Biochemist: The target is the RuBisCO chaperone RbcX from Cyanophyceae: MDLKQITKDTSKTLISYLTYQALRVVMAQLDETEPKRAYWLRQFSGLHSIQDSETYLQALFREEQRLAFRILTVREHIAEQIADYLPELLRTGIKQSNLQQRTQQLERMTQLDPTTPSSHPEQESSSDPEA

The starting minibinder is: DEDFDEEEWEELDDEMEGAGLALDKKVVKNFRKEKKFYKELMKESKDDDDDDDDAEKMIKIVEKIIKAIEKESKKMKMNEKLKKKKKKKKKQ

All structures and binding effects here, however plausible, are computed rather than measured.

Binder W9, in helix 1, rests against target Y39 and R42. True or false: W9V weakens predicted binding.

Structural biologist: False; predicted binding is about the same. Valine reaches both residues, so the large ring seems dispensable. The starting design remains our template, the best so far.

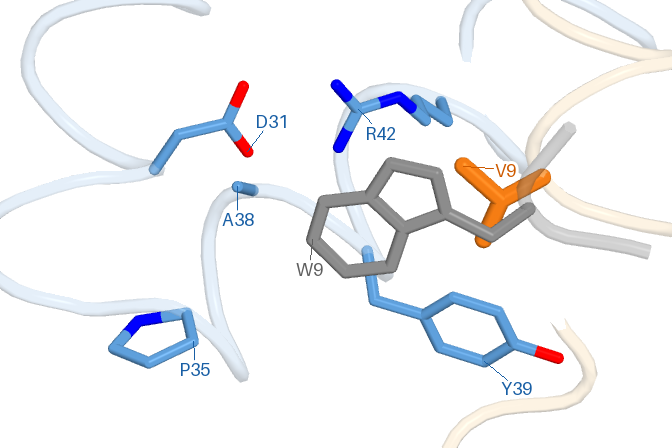
W9V near target Y39 and R42, with the old side chain gray, the new one orange and target residues blue. Here and below, any dashes link polar atoms that lie close in one sampled model; the discussion ignores those that don't recur across predictions.

Biochemist: Binder I61, in helix 2, grazes target L86. What is expected of I61Y?

Structural biologist: Probably no change in predicted binding. Tyrosine finds no lasting contact, and binder I65 loses target L86. The added bulk apparently buys nothing.

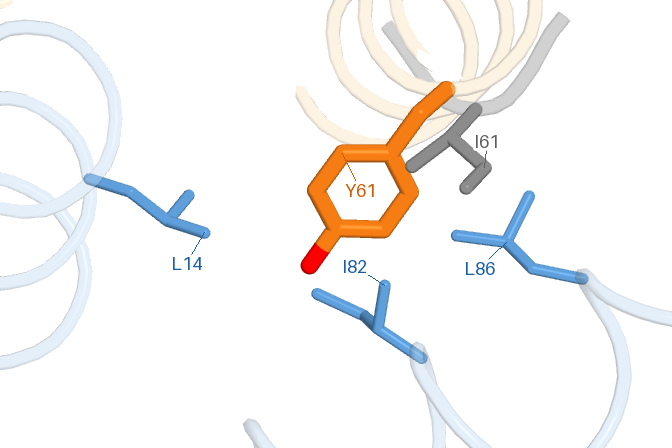
I61Y near target L14, I82 and L86, with the old binder laid onto the new pose.

Biochemist: Binder L23 lies against target S16, Y20, I50 and Q51. Is L23I worth synthesizing for tighter predicted binding?

Structural biologist: Probably not; predicted binding hardly moves. Isoleucine trades target S16 for Y17, while binder I65 and M76 lose their contacts. The site seems to tolerate either shape.

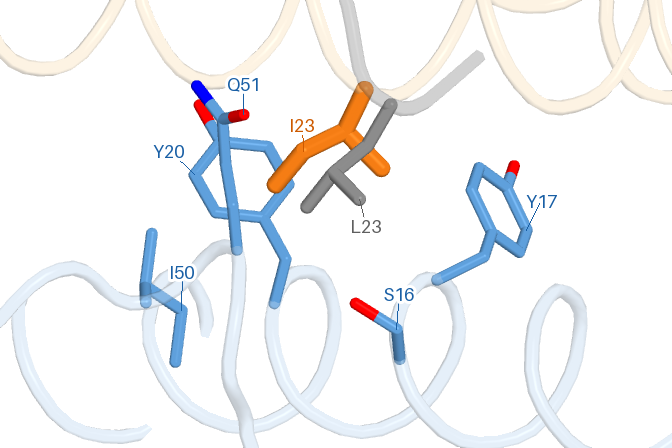
L23I among target S16, Y17, Y20, I50 and Q51.

Biochemist: Binder I61 skims target L86, and binder I65 sits against it. True or false: I61G with I65M lowers predicted affinity.

Structural biologist: False; predicted affinity rises greatly, and this becomes the template. M65 reaches target I82, Y85 and L86, while G61 brushes Y85. Flexible methionine may fit this hydrophobic patch better, with glycine making room, but their contributions cannot be separated.

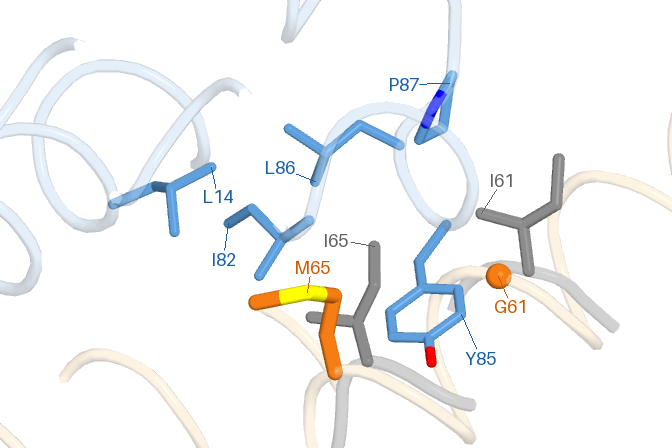
I61G and I65M near target I82, Y85 and L86.

Biochemist: Binder M16 touches target L23 and M27, and the binder's own L23 touches target S16 and Y20. What should M16R with L23M do?

Structural biologist: The pair is expected to weaken binding severely. No reliable bound arrangement emerges. Arginine's charge may be unwelcome on that nonpolar patch, though either mutation could be responsible.

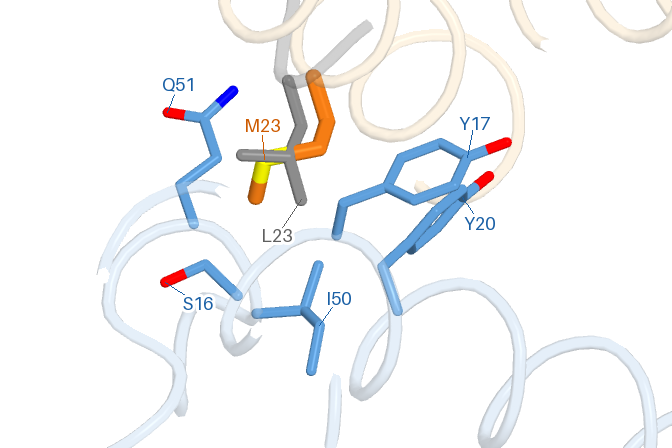
L23M near target S16, Y17 and Y20.

Biochemist: Binder V27 nestles against target T13 and Y17. Would V27A be worth making?

Structural biologist: No, it is predicted to bind worse. Alanine only grazes T13 and loses Y17. Binder M65 picks up Y17, but that apparently cannot replace the space valine filled.

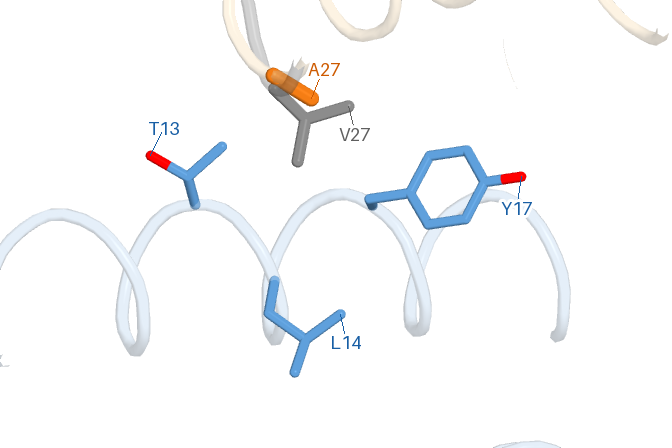
V27A beside target T13, L14 and Y17.

Biochemist: Binder D5, in the opening loop, only brushes target Y39. True or false: D5S reduces predicted binding.

Structural biologist: True, and by a lot; the complex has no dependable placement. So light a contact doesn't explain that. Aspartate might stabilize the start of helix 1, but that is conjecture.

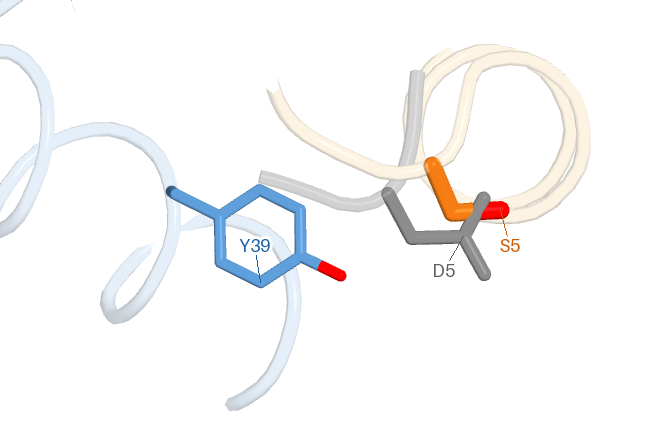
D5S near target Y39.

Biochemist: Binder E34 touches target I6 and T10 and hydrogen-bonds to T7 and T10. What is the forecast for E34K?

Structural biologist: Much weaker predicted binding. Lysine touches target I6 and D9 and loses the hydrogen bonds. A positive charge may sit poorly beside hydrophobic I6, even with an aspartate nearby.

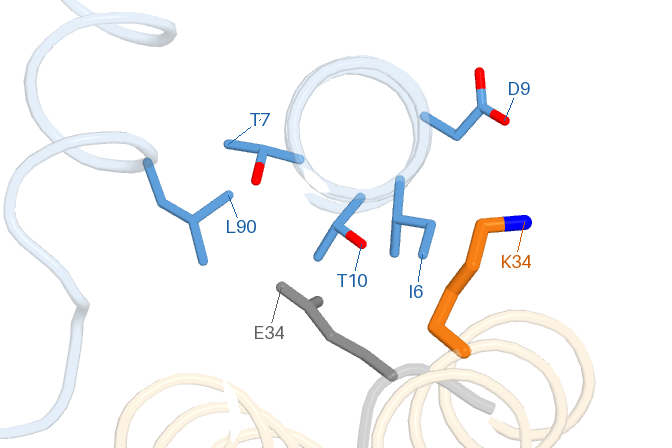
E34K near target I6, T7, D9 and T10.

Biochemist: Binder D5 skims target Y39, D13 forms a salt bridge with target R42, and binder L23 meets target S16 and Y20. Is the D5N, D13E, L23E mutant worth synthesizing?

Structural biologist: No, it is expected to bind far worse, with no convincing docked structure. Replacing D5 was costly alone and might suffice here, so this says little about either glutamate.

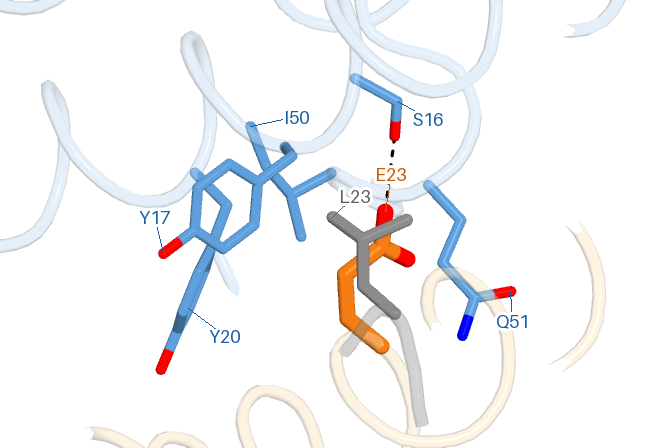
L23E near target S16, Y20 and Q51.

Biochemist: Binder D5 lightly touches target Y39, and binder K64 leans on target Y85. True or false: D5F with K64R is predicted to bind less well.

Structural biologist: True, far less well, and its position on the target is uncertain. Arginine preserves the charge at 64, so suspicion falls on losing D5 again, although K64R is untested alone.

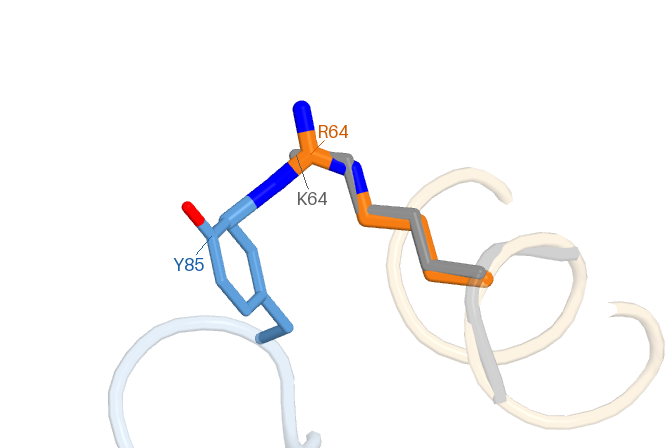
K64R beside target Y85.

Biochemist: Back to binder V27, against target T13 and Y17. What is expected of V27G?

Structural biologist: A steep loss of computed binding, with no trustworthy complex. Glycine removes the side chain and can destabilize a helix, which may be why it fares worse than alanine.

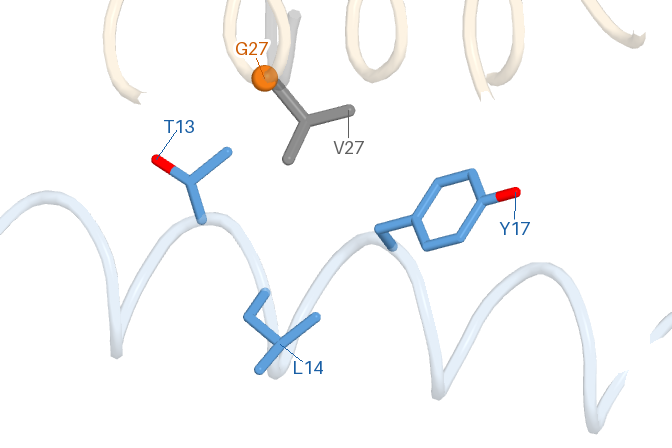
V27G near target T13, L14 and Y17.

Biochemist: Binder E34 still contacts target I6 and hydrogen-bonds to T7 and T10. Is E34L worth making?

Structural biologist: Yes, it is predicted to bind better, and it becomes the template. Leucine keeps only I6, but binder V27 gains target L14, and binder N30 gains hydrogen bonds involving backbone at target D9 and T10. A nonpolar group seems to suit this spot better than either charge, even at the cost of glutamate's hydrogen bonds.

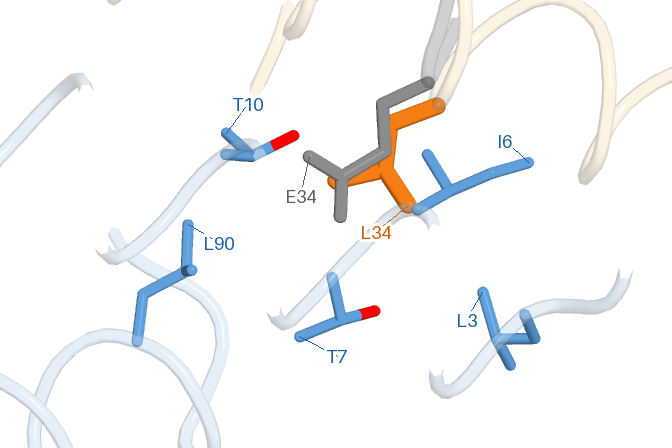
E34L near target L3, I6 and T10.

Biochemist: Binder L41, in helix 1, has no persistent contact with the target. True or false: L41M weakens predicted binding.

Structural biologist: False; predicted binding improves, and we carry M41 forward. Methionine makes no persistent contact either, and binder M58 loses target P87, so the contacts don't explain the gain.

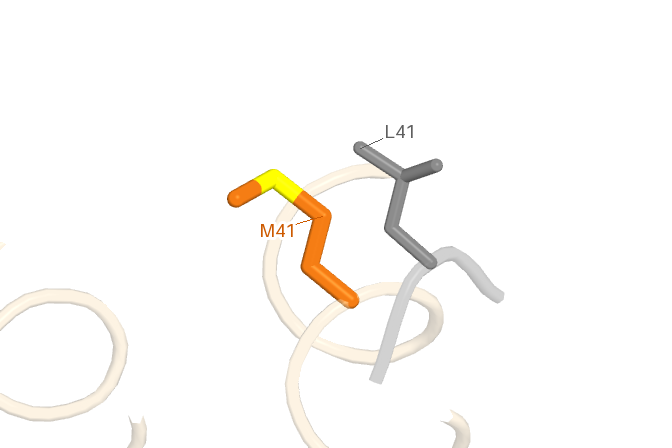
L41M, with no target residue close enough to be drawn.

Biochemist: Binder E8 hydrogen-bonds to target Y39, W9 lies on target Y39 and R42, and V27 on target T13, L14 and Y17. What should E8F, W9D and V27Y do together?

Structural biologist: They are expected to diminish binding drastically; no credible bound structure appears. Phenylalanine cannot make glutamate's hydrogen bond, aspartate removes nonpolar surface, and tyrosine may crowd valine's site. Any could contribute.

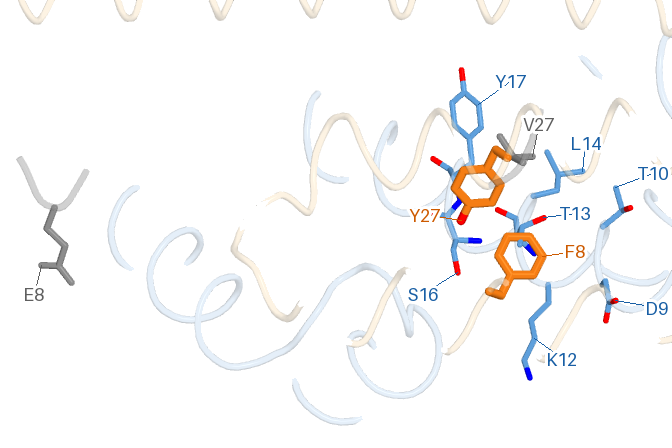
V27Y and E8F, with the mutant laid onto the earlier design's pose and target T13, L14 and Y17 among the residues drawn.

Biochemist: Binder L23 now touches target S16, Y20 and Q51. Is L23Q worth synthesizing?

Structural biologist: Probably not; predicted binding looks unchanged, so leucine stays. Glutamine loses Y20 but hydrogen-bonds to the backbone of target I50, perhaps an even trade at a partly polar site.

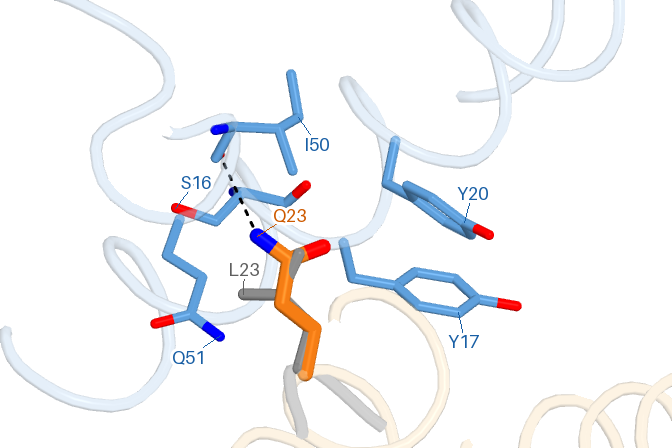
L23Q near target S16, Y20, I50 and Q51.

Biochemist: Binder F31 sits against target T10, L14 and L90, and L34 against target I6. True or false: F31Y with L34V lowers predicted affinity.

Structural biologist: True, sharply. Tyrosine retains only L90, while valine still touches I6. The added hydroxyl may fit badly in this largely hydrophobic site, though the shorter valine could also matter.

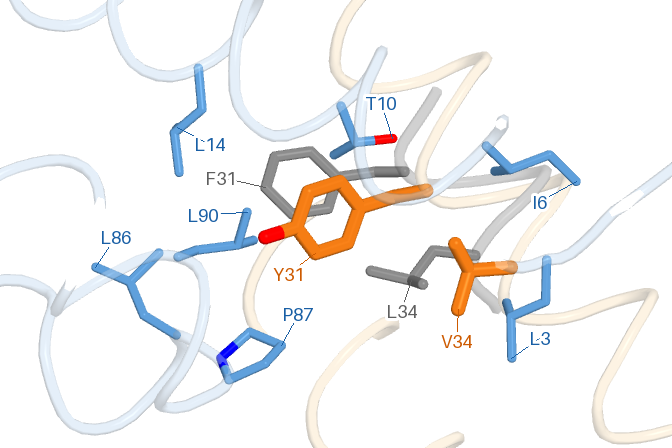
F31Y and L34V near target I6, T10, L14 and L90.

Biochemist: Binder D3 grazes target K36, L12 rests on target R42 and Q43, and A22 grazes target Q51. What is expected of D3S, L12I and A22V?

Structural biologist: Modelled binding is much weaker. S3 loses K36, I12 keeps its partners, and V22 presses on Q51. Binder M16 also loses its backbone hydrogen bond to target Y20. Branching near the backbone may disturb helix 1, or the lost charge may matter; no mutation is isolated.

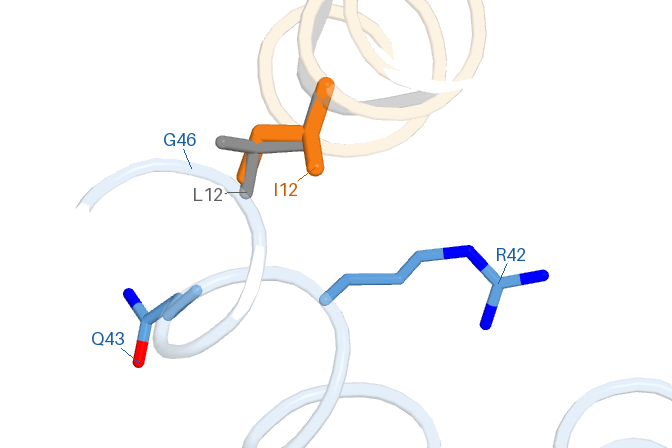
L12I near target R42, Q43 and G46.

Biochemist: Binder F4 touches target P35 and Y39, N30 hydrogen-bonds along target D9, T10 and T13, and M76 meets target Y20 and R24. Is F4I with N30R and M76N worth making?

Structural biologist: Yes, binding is predicted to improve, giving a new template. R30 forms a salt bridge with target D9 and keeps the T13 hydrogen bond. I4 adds target K36, N76 keeps only R24, and binder M41 now reaches target L3. The charge pairing is an appealing explanation, but credit belongs to the set.

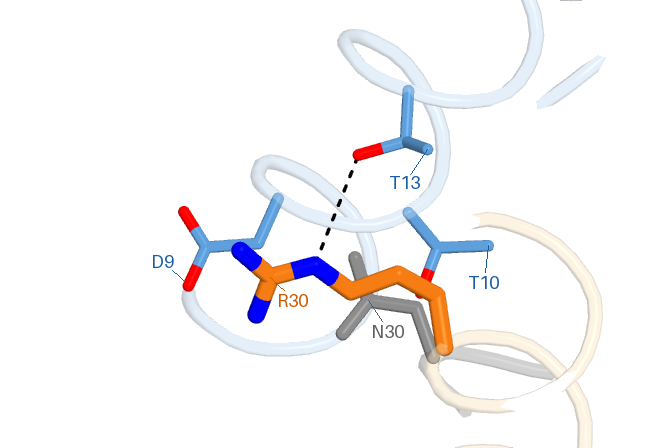
N30R beside target D9, T10 and T13.

Biochemist: Binder W9 lies on target Y39 and R42, V27 on target T13, L14 and Y17, and R30 pairs with target D9. True or false: W9V, V27F and R30Q together weaken predicted binding.

Structural biologist: True, greatly. V9 and F27 keep the same partners, but Q30 lacks the salt bridge. Binder F31 also loses target L14, and binder D3 its salt bridge to target K36. W9V was neutral earlier, so I suspect the lost charge or crowding by phenylalanine.

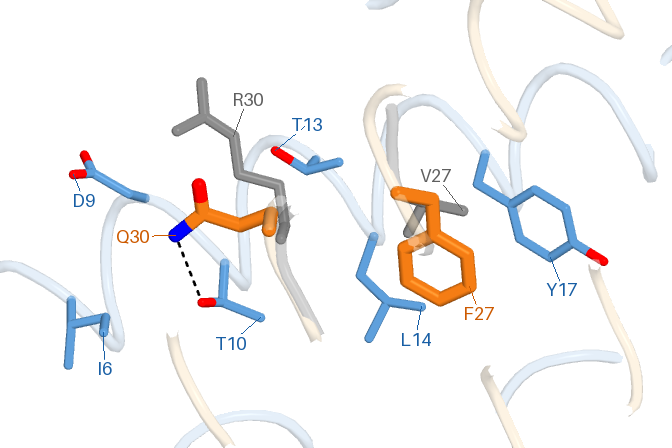
R30Q and V27F near target D9, T13, L14 and Y17.

Biochemist: Which design comes out best overall?

Structural biologist: The template carrying F4I, N30R, E34L, L41M, I61G, I65M and M76N, predicted to bind far better than the start: DEDIDEEEWEELDDEMEGAGLALDKKVVKRFRKLKKFYKEMMKESKDDDDDDDDAEKMIKGVEKMIKAIEKESKKNKMNEKLKKKKKKKKKQ

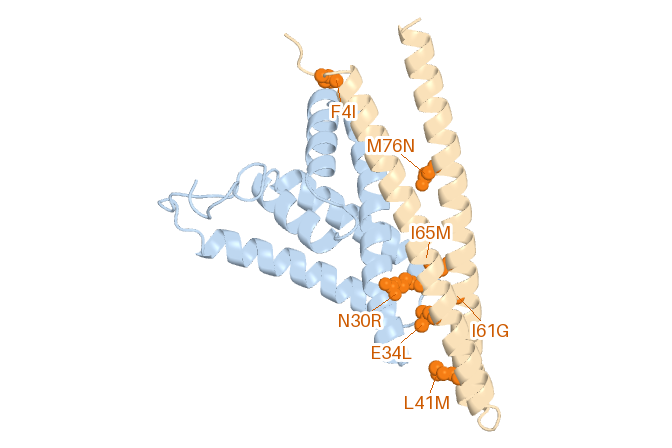
The whole final complex, with the target pale blue, the binder pale orange and side chains that differ from the start as orange spheres.

Biochemist: So what does this target want from a binder?

Structural biologist: The predictions favor a long helix presenting well-fitted nonpolar side chains: valine at 27 against target T13, L14 and Y17, phenylalanine at 31 against T10, L14 and L90, leucine at 34 against I6, and methionine at 16 against L23 and M27. On helix 2, they favor methionine at 65 against target I82, Y85 and L86, together with glycine at 61. Methionine at 41 helps for unclear reasons.

Polar partners complete the modelled interface: binder R30 with target D9, D3 with K36, E8 with Y39 and Q43, and D13 with R42, though none is tested alone. Position 9 tolerates valine, and 23 isoleucine or glutamine.

The predictions argue against replacing binder D5, shrinking V27 or putting a charge, especially lysine, at 34. Aromatics at 27, tyrosine at 31 and arginine at 16 also look risky, but that evidence comes only from combined mutations.